The target is a ferredoxin, a small iron–sulfur electron carrier, from the DPANN group of archaea. Its site combines acidic side chains with small hydrophobic patches, spread over loops, helices and strands. The binder is an antibody Fv, with each chain numbered sequentially rather than by an antibody scheme.

Target sequence: MAGFKIIYDRDACIGAAACAALDPERFEMNDDGKADLLKGKEDKPGLWILKIEELGEAQEAAESCPVDAIKIEEL

Starting design: VH: QVQLQQSGPELVRPGVSVKISCKGSGYTFTNLVLHWVKQSHAKSLEWIGVFRDRFDDVNYNQKFKGRATMTVDKSSSTAYMELARLTSEDSAIYYCARVTYDPEEGGLKYYWGQGTSVTVSS VL: DIVLTQSPASLAVSLGQRATISCRASESKSKNFYKFTNWFQQKPGQPPKLLISAGSNRASGVPARFIGSGSGTDFSLNIHPVEEDDTAMYFCQQYYRKPRTFGGGTKLEIK

The predicted pose of the binder on its target:
């Protein structure tokens, strides 16, 4: 029942591939050089959300983003 | 033409607070990612925290949590960092730094303020 | 906190030669840790200036003689050939984990 929400600001993402390298189950590099949040839903233009049950590597991906484009919230 | 202009030098007594401003020009504060960094003696650098406009939050270095307060006034394009209960160990130069991505250059961009010298003396 | 041990603290290099500055992280959870690092140059009276991001990506306007590289938790900045304008402090930084942390700095002088 406890879960997490990934909030991803794709507009800020710079193609450093950090999130895709650390959390490939949830992030994949797109042809435009930015990462996509796989299975994510665009809540607002450029802002993607995904609910997950377990953190896995998502916390590491969020912390290592050079432009701080990923936020993790507990539900 | 992005510039960050910080407030002037501060000379303060131990135990008080200081509030440093960082005014942006040549850009909007939309999607602002702004860091604060302390540079003390011997050029040591410490990260204080980051303000993230898109998430309307601040992540603090635990060493400064409870003493540092980072805020933004979007109407004046000015960010602030207030540091409370100052000691001589807080004497340093404090920088604000905006981090962005430049699609033309394909890399990270750091835009630093000029620094604010804070001297804490008894 | 991830501690970055930067060496040497001071380095004097003849004009035209190679300067090598090393940085080592206290933790090694990721084989690609060095890709989550920056190098900054700081001249007296100035704020830091980004030279290298992601371990090896030169920032805008940075000459090709500045080369970042690494493996695991060991990474370095090479400057070759060294020019007079390179006299400065150099800092490594990691952004693999929060809080962001910096190396202790290296003063480079040209002889």
């Amino acid at each position: 029942m406890a879960g997490f929400k990934i909030i991803y600001d794709r507009d800020a993402c710079i193609g450093a591939a950090a999130c895709a390298a650390l959390d490939p189950e949830r992030f994949e590099m797109n042809d435009d050089g930015k990462a996509d949040l796989l299975k994510g839903k665009e809540d607002k233009p450029g802002l993607w959300i995904l609910k997950i049950e377990e953190l896995g590597e998502a916390q590491e991906a969020a912390e290592s983003c050079p432009v701080d484009a990923i936020k993790i919230e507990e539900l | 033409q992005v510039q960050l202009q910080q407030s002037g030098p501060e000379l303060v007594r131990p135990g008080v607070s200081v509030k440093i401003s960082c005014k942006g020009s040549g850009y909007t504060f939309t999607n602002l990612v702004l860091h604060w960094v302390k540079q003390s003696h011997a050029k040591s650098l410490e990260w204080i925290g980051v303000f993230r406009d898109r998430f309307d939050d601040v992540n603090y270095n635990q060493k400064f949590k409870g003493r540092a307060t980072m805020t933004v006034d979007k109407s004046s394009s000015t960010a602030y960092m207030e540091l409370a209960r100052l000691t001589s160990e807080d004497s340093a130069i404090y920088y604000c730094a905006r981090v962005t991505y430049d699609p033309e250059e394909g890399g990270l961009k750091y835009y630093w303020g000029q620094g604010t010298s804070v001297t804490v003396s008894s | 906190d991830i501690v970055l041990t930067q060496s040497p603290a001071s380095l004097a290099v003849s004009l035209g030669q190679r300067a090598t500055i090393s940085c080592r992280a206290s933790e090694s959870k990721s084989k690609n840790f060095y890709k989550f690092t920056n190098w900054f140059q700081q001249k007296p009276g100035q704020p830091p200036k980004l030279l290298i991001s992601a371990g090896s990506n030169r920032a805008s306007g940075v000459p090709a003689r500045f080369i970042g590289s690494g493996s695991g938790t060991d990474f370095s900045l090479n400057i070759h050939p060294v020019e007079e304008d390179d006299t400065a402090m150099y800092f490594c930084q990691q952004y693999y984990r929060k809080p962001r942390t910096f190396g202790g700095g290296t003063k480079l002088e040209i002889k």

All structures and outcomes here are model predictions, and experiments might show something different. Each round mutates the best design so far, called the reference, and is compared with it.

## Round 1: heavy-chain Asn31His and Tyr101Phe

Asn31, in CDR-H1, has no steady contact. Tyr101, in CDR-H3, lies against target Ile14 and hydrogen-bonds to its backbone.

With both mutations present, predicted binding appears unaffected, and the reference stays. His31 grazes target Asp9, while Phe101 keeps the packing without the hydrogen bond, suggesting that the hydroxyl is dispensable.

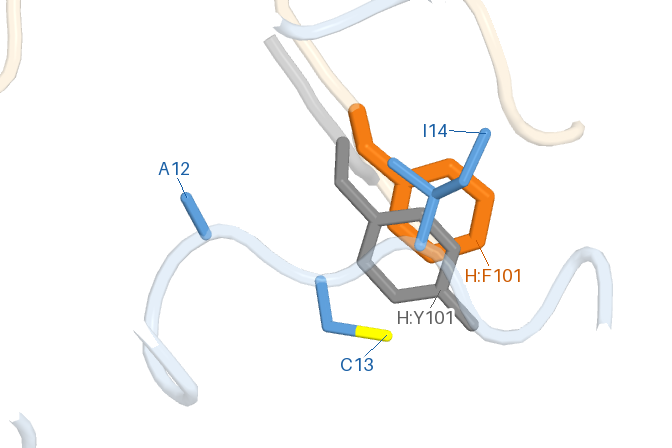
Heavy-chain Tyr101Phe beside target Ala12, Cys13 and Ile14, with the old side chain gray, the new one orange and target residues blue. The close-ups each come from a single predicted structure, whose polar contacts are dashed; the description keeps to bonds found in a majority of the models.

## Round 2: heavy-chain Pro103Gly

Pro103 sits in CDR-H3 without any lasting hold on the target.

The model suggests unchanged binding, so proline stays. Glycine makes no steady contact either, and the extra flexibility seems to matter little here.

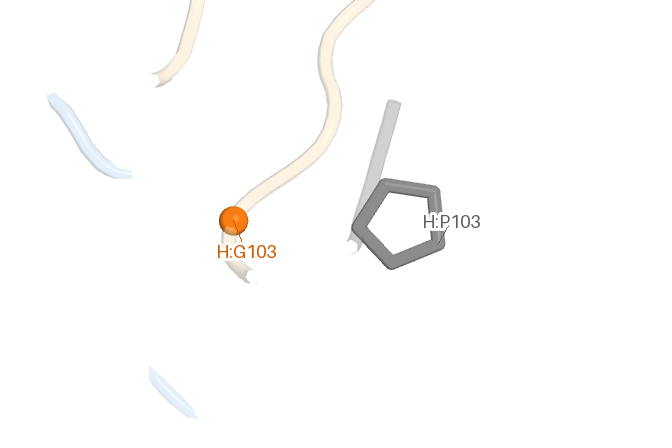
Heavy-chain Pro103Gly, with no target residue close enough to draw.

## Round 3: light-chain Arg97Asp

Arg97, in CDR-L3, just brushes target Glu63.

This variant is predicted to bind more loosely and is dropped. Asp97 puts a negative charge next to Glu63, so repulsion is the likely cause. Even a marginal position can be sensitive to charge.

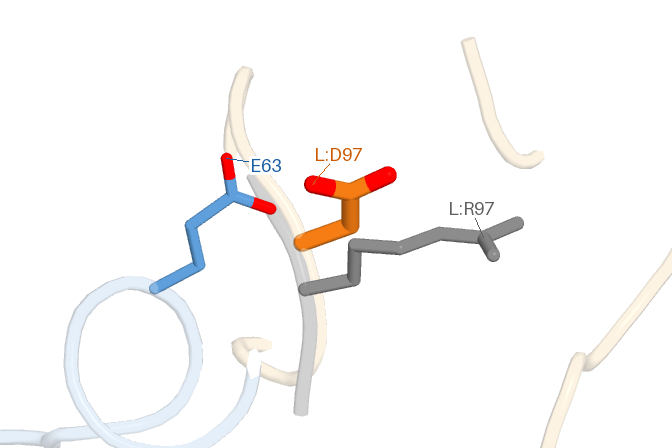
Light-chain Arg97Asp near target Glu63.

## Round 4: heavy-chain Leu108His and light-chain Tyr95Ala

Leu108 in CDR-H3 and Tyr95 in CDR-L3 both rest on target Pro66.

In the model, the pair underperforms the reference and is set aside. No reliable pose emerges. Making one side chain polar and shortening the other may strip away the proline's hydrophobic cover, though their effects cannot be separated.

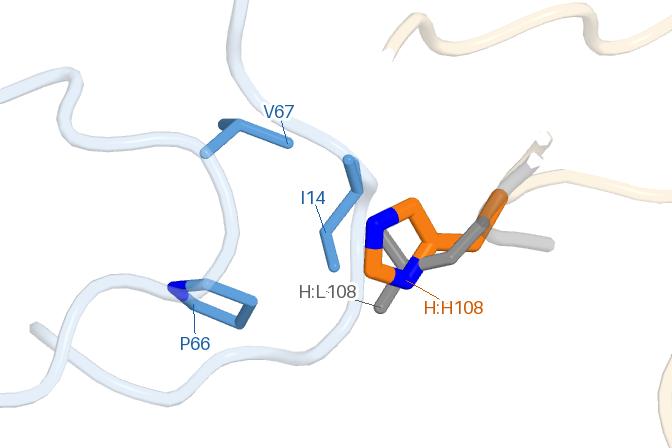
Heavy-chain Leu108His with target Ile14, Pro66 and Val67.

## Round 5: heavy-chain Phe55Glu and light-chain Arg100Tyr

Phe55, in CDR-H2, covers target Ile7, Ala69, Ile70 and Lys71. Arg100, in CDR-L3, forms a salt bridge with target Asp68 and hydrogen-bonds to the backbone of Glu63 and Cys65.

Predicted affinity falls sharply, and the reference stands. The model cannot place this variant with confidence. Plausibly, a carboxylate suits the largely hydrophobic patch poorly, while tyrosine cannot replace arginine's charge and multiple hydrogen-bond donors.

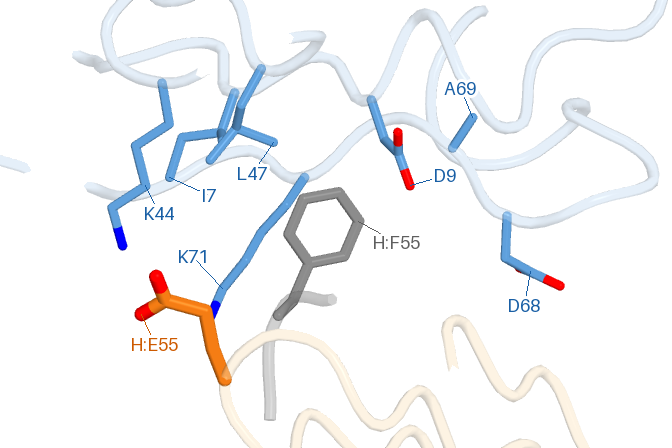
Heavy-chain Phe55Glu laid onto the earlier pose, with target residues including Ile7, Asp9, Ala69 and Lys71.

## Round 6: light-chain Tyr96Phe

Tyr96, in CDR-L3, both leans on and hydrogen-bonds to target Glu60.

The mutation is neutral for computed affinity, so tyrosine stays. Phe96 loses the hydrogen bond but still packs against Glu60, which suggests the ring matters more than the hydroxyl.

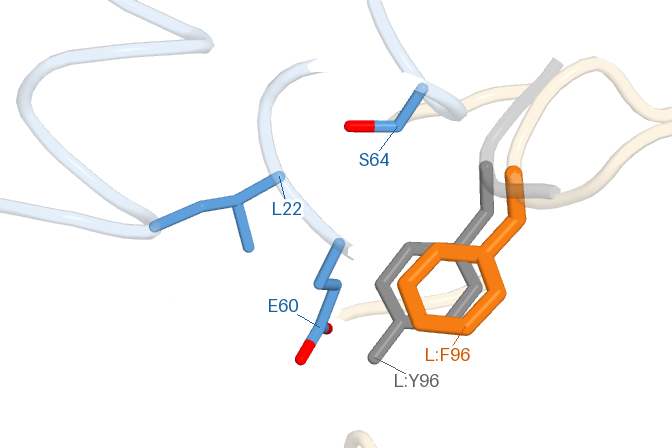
Light-chain Tyr96Phe with target Leu22, Glu60 and Ser64.

## Round 7: heavy-chain Arg52Val and light-chain Tyr95His

Arg52, in CDR-H2, lies against target Asp68 and hydrogen-bonds to the backbone of Ile70. Tyr95 rests on target Pro66.

With these mutations, predicted binding appears enhanced, and the variant becomes the reference. Val52 keeps the Asp68 contact but loses the hydrogen bond. His95 stays on Pro66 and adds a hydrogen bond to the target's Ser64 backbone, while heavy-chain Phe55 now reaches target Asp9. A compact ring that both packs and bonds may suit position 95, but either mutation could account for the gain.

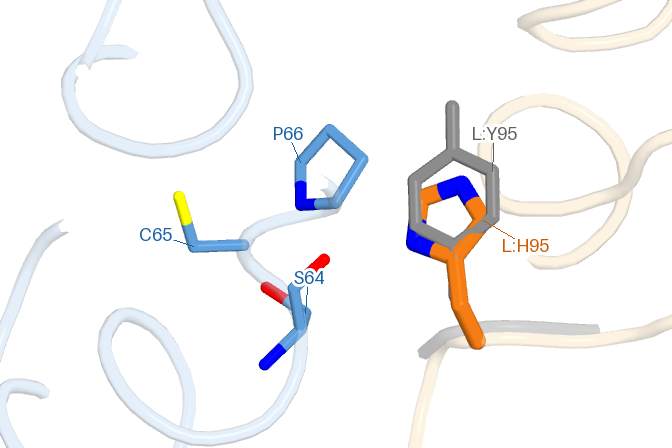
Light-chain Tyr95His with target Ser64, Cys65 and Pro66.

## Round 8: light-chain Tyr96Pro and Lys98Thr

Tyr96 engages target Glu60, and nearby Lys98 forms a salt bridge with target Asp68.

The calculation suggests much poorer binding, and neither mutation is kept. With no dependable pose, the cause is uncertain: the pair removes a ring and a positive charge, and proline may also distort CDR-L3.

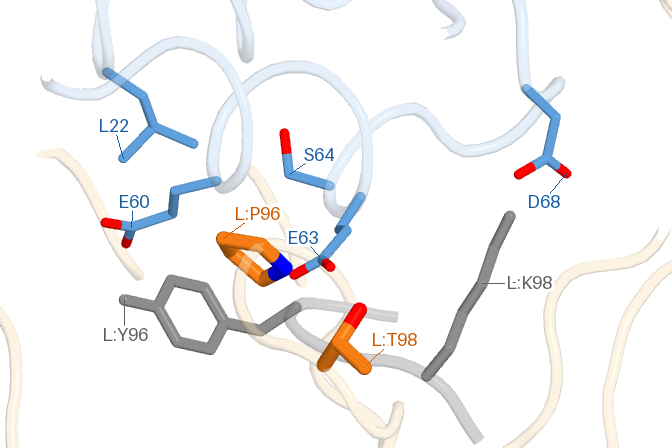
Light-chain Tyr96Pro and Lys98Thr with target Leu22, Glu60, Glu63, Ser64 and Asp68.

## Round 9: light-chain Phe36Ile and Tyr96Glu

Phe36, in CDR-L1, sits on target Ala18, Leu22 and Ser64, while Tyr96 holds Glu60.

The variant is expected to bind more loosely and is discarded. Ile36 retains Ala18 and Leu22, but Glu96 only skims the surface around target Glu60 and Glu63. Light-chain Lys29 gains a salt bridge to Glu60, and heavy-chain Arg54 loses one to target Asp11. Reduced aromatic packing and an acid among acids probably both hurt.

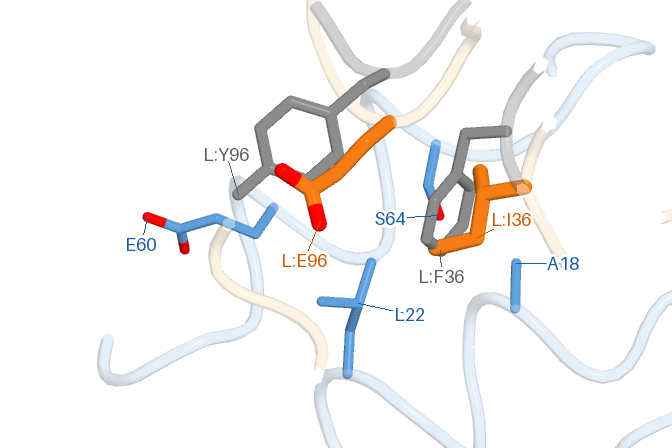
Light-chain Phe36Ile and Tyr96Glu with target Ala18, Leu22, Glu60 and Ser64.

## Round 10: heavy-chain Val99Ala

Val99, in CDR-H3, makes only glancing contact with target Pro66 and Val67.

The variant outperforms the reference in the model and replaces it. Ala99 packs against target Ile14. Elsewhere on the heavy chain, His35 gains a hydrogen bond to the target's Pro66 backbone, Tyr101 reaches target Asp32 and Lys34, and Leu108 leaves Pro66. The smaller side chain seems to let the interface settle into a better fit.

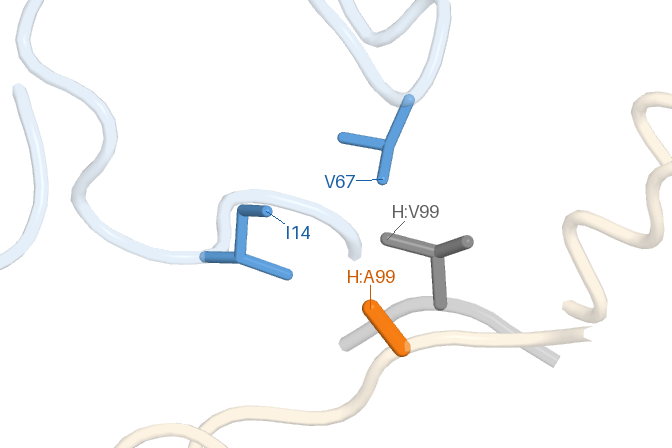
Heavy-chain Val99Ala with target Ile14 and Val67, the old binder laid onto the new pose.

## Round 11: light-chain Phe36Ala and Tyr96Thr

Phe36 now covers target Ala18, Ala21 and Leu22. Tyr96 packs against target Leu22 and Glu60, hydrogen-bonds to Glu60, and uses its backbone to bond to Ser64.

Computed affinity drops steeply, so the reference holds. Both replacements hardly reach the target. Light-chain Asn32 picks up target Ala21, but that apparently cannot make up for two missing rings.

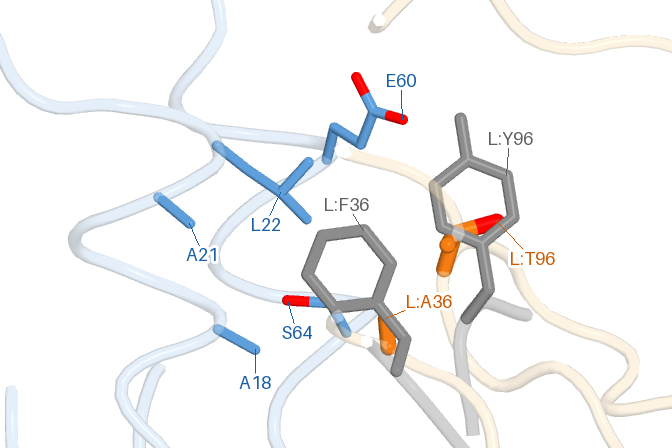
Light-chain Tyr96Thr and Phe36Ala with target Ala18, Ala21, Leu22, Glu60 and Ser64.

## Round 12: heavy-chain Arg54Met

Arg54, in CDR-H2, forms salt bridges with target Asp9 and Asp11, hydrogen-bonds to the Pro45 backbone, and packs against Asp9 and Leu47.

The mutation reduces predicted affinity and is not kept. Methionine preserves the packing but none of those polar interactions, which points to arginine's charged tip as the valuable part.

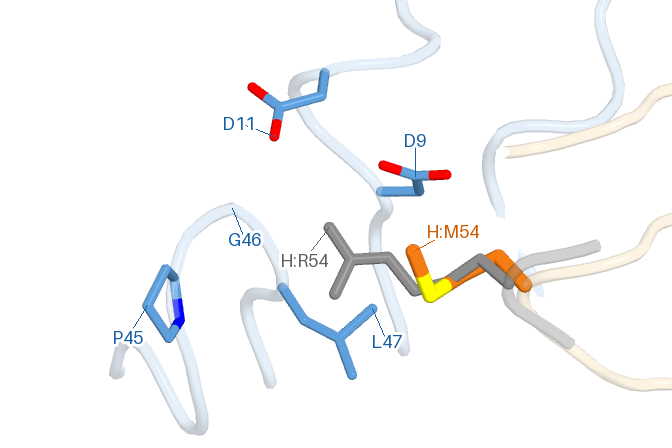
Heavy-chain Arg54Met with target Asp9, Asp11, Pro45, Gly46 and Leu47.

## Round 13: heavy-chain Phe55His and light-chain Tyr96Ser

Phe55 spans target Ile7, Asp9, Ala69 and Lys71, and Tyr96 lies across Leu22 and Glu60.

With this pair, modelled binding appears greatly diminished, and the reference is retained. His55 keeps Ile7 and Lys71 and hydrogen-bonds to the Ala69 backbone, while Ser96 only brushes target Glu63 and Ser64. Losing the ring at 96 again accompanies a decline, though histidine's greater polarity may share the blame.

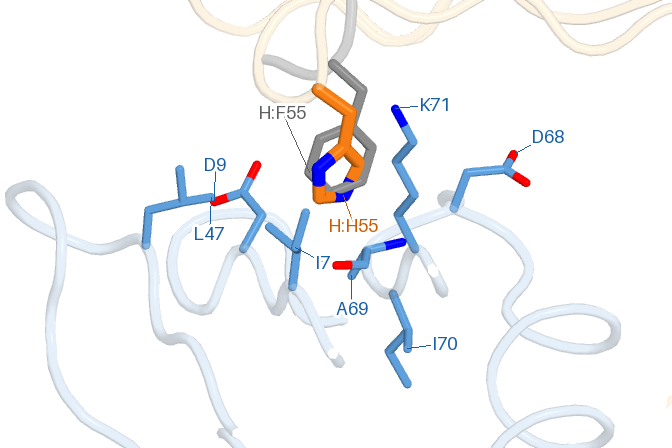
Heavy-chain Phe55His with target residues including Ile7, Asp9, Ala69 and Lys71.

## Round 14: heavy-chain Tyr101Thr

Tyr101 now touches target Ile14, Gly33 and Lys34 and hydrogen-bonds to the Asp32 backbone.

The model suggests essentially unchanged binding, so tyrosine remains. Thr101 keeps only Ile14, while heavy-chain Asp57 gains a salt bridge with target Lys71. Either tyrosine's extra contacts are worth little or shifts elsewhere offset their loss.

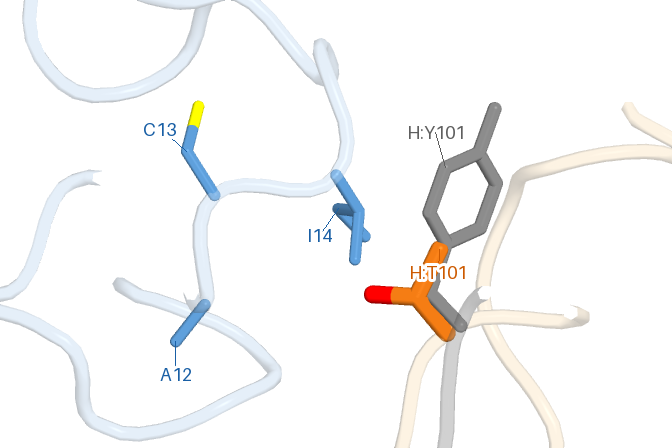
Heavy-chain Tyr101Thr with target Ala12, Cys13 and Ile14, the old binder laid onto the new pose.

## Round 15: heavy-chain Ala99Pro and light-chain Ala54Asp

Ala99 sits against target Ile14, and Ala54, in CDR-L2, grazes target Ala16.

This variant is predicted to bind less tightly and is dropped. Pro99 contacts target Val67 instead, and Asp54 skims Ile14 and Ala16. Proline may undo the fit that alanine allows, or the new charge may be unwelcome beside nonpolar residues.

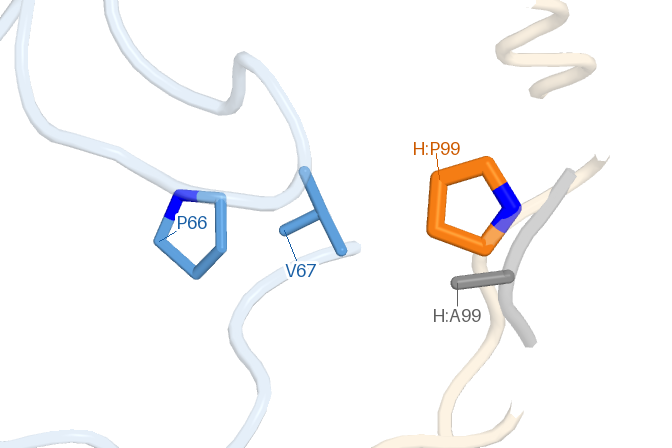
Heavy-chain Ala99Pro with target Pro66 and Val67, the old binder laid onto the new pose.

## Round 16: light-chain Arg100Ser

Arg100 ties together target Asp68 and the backbone of Glu63 and Cys65.

The variant trails the reference in the prediction, so arginine stays. Ser100 makes no steady contact. Heavy-chain Asn59 and light-chain Lys98 gain hydrogen bonds to Asp68 and Glu63 respectively, yet these seem a poor substitute for one long, charged side chain. This fits round 5.

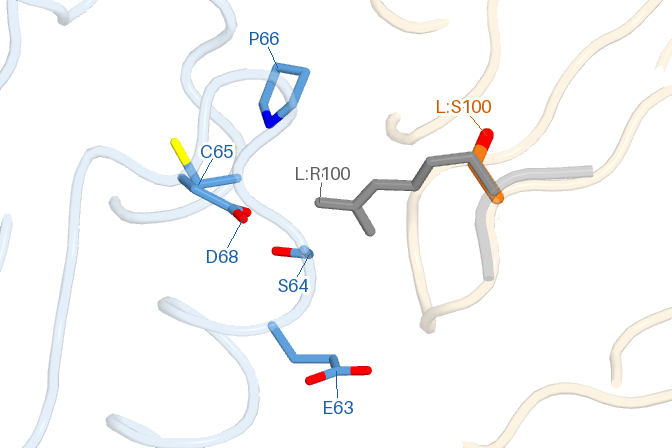
Light-chain Arg100Ser with target Glu63, Ser64, Cys65, Pro66 and Asp68.

## Round 17: light-chain Phe36Trp

Phe36 rests on the helical patch of target Ala18, Ala21 and Leu22.

With tryptophan, predicted affinity falls, and the reference is unchanged. Trp36 keeps those contacts and adds target Ser64, while heavy-chain His35 and Tyr101 lose hydrogen bonds. The bulkier ring may nudge the binder out of place, but those bonds also vanish harmlessly in round 14, so the contacts do not fully explain the loss.

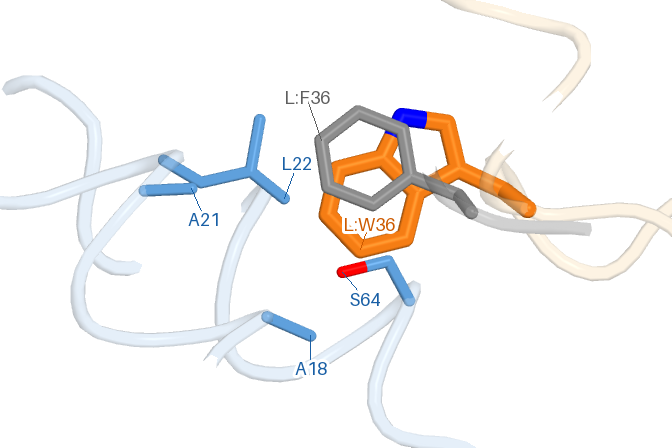
Light-chain Phe36Trp with target Ala18, Ala21, Leu22 and Ser64.

## Round 18: heavy-chain Tyr101Asp and light-chain Arg97His

Tyr101 reaches from target Ile14 to Asp32, Gly33 and Lys34. Arg97 now packs against target Glu63.

Together the mutations are neutral for predicted affinity, and neither is adopted. Asp101 holds only Ile14, and His97 hydrogen-bonds to Glu63. Position 101 again looks tolerant, and histidine avoids the like charge of round 3, although opposing effects could be cancelling.

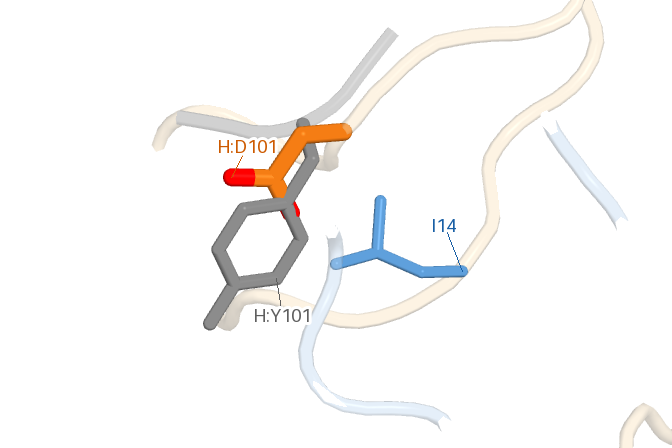
Heavy-chain Tyr101Asp with target Ile14, the old binder laid onto the new pose.

## What this target wants

The best design comes from round 10 and carries heavy-chain Arg52Val and Val99Ala with light-chain Tyr95His. It is predicted to bind far better than the start, with moderate confidence in the modelled interface.

Final design: VH: QVQLQQSGPELVRPGVSVKISCKGSGYTFTNLVLHWVKQSHAKSLEWIGVFVDRFDDVNYNQKFKGRATMTVDKSSSTAYMELARLTSEDSAIYYCARATYDPEEGGLKYYWGQGTSVTVSS VL: DIVLTQSPASLAVSLGQRATISCRASESKSKNFYKFTNWFQQKPGQPPKLLISAGSNRASGVPARFIGSGSGTDFSLNIHPVEEDDTAMYFCQQHYRKPRTFGGGTKLEIK

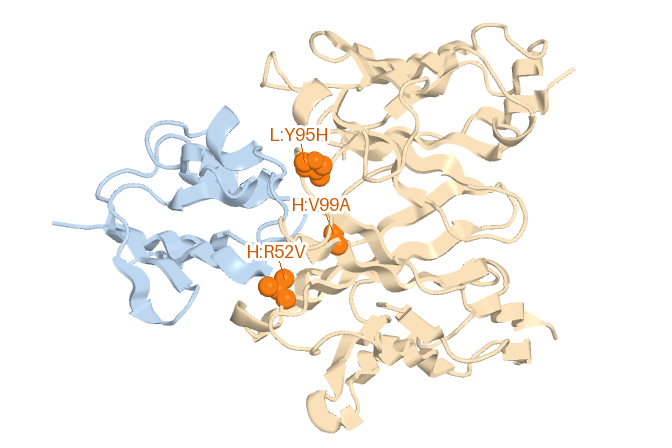
The final complex, with the target pale blue, the binder pale orange and side chains that differ from the start as orange spheres.

The predictions favor arginines at two acidic spots: heavy-chain 54 against target Asp9 and Asp11, and light-chain 100 against Asp68 and the nearby backbone. Light-chain Lys98 also pairs with Asp68, though it is never tested alone.

They also favor aromatic packing: phenylalanine at light-chain 36 on target Ala18, Ala21 and Leu22, tyrosine or phenylalanine at light-chain 96 beside Glu60, and probably phenylalanine at heavy-chain 55 over Ile7 and Ala69. Heavy-chain 99 does best with a small alanine next to target Ile14, and heavy-chain Val52 and light-chain His95 are supported as a pair. Heavy-chain 101 and 103 appear forgiving.

The changes to avoid, by these predictions, are placing acids near target Glu60 and Glu63, removing either key arginine, trading the rings for small or polar side chains, and enlarging light-chain 36 to tryptophan.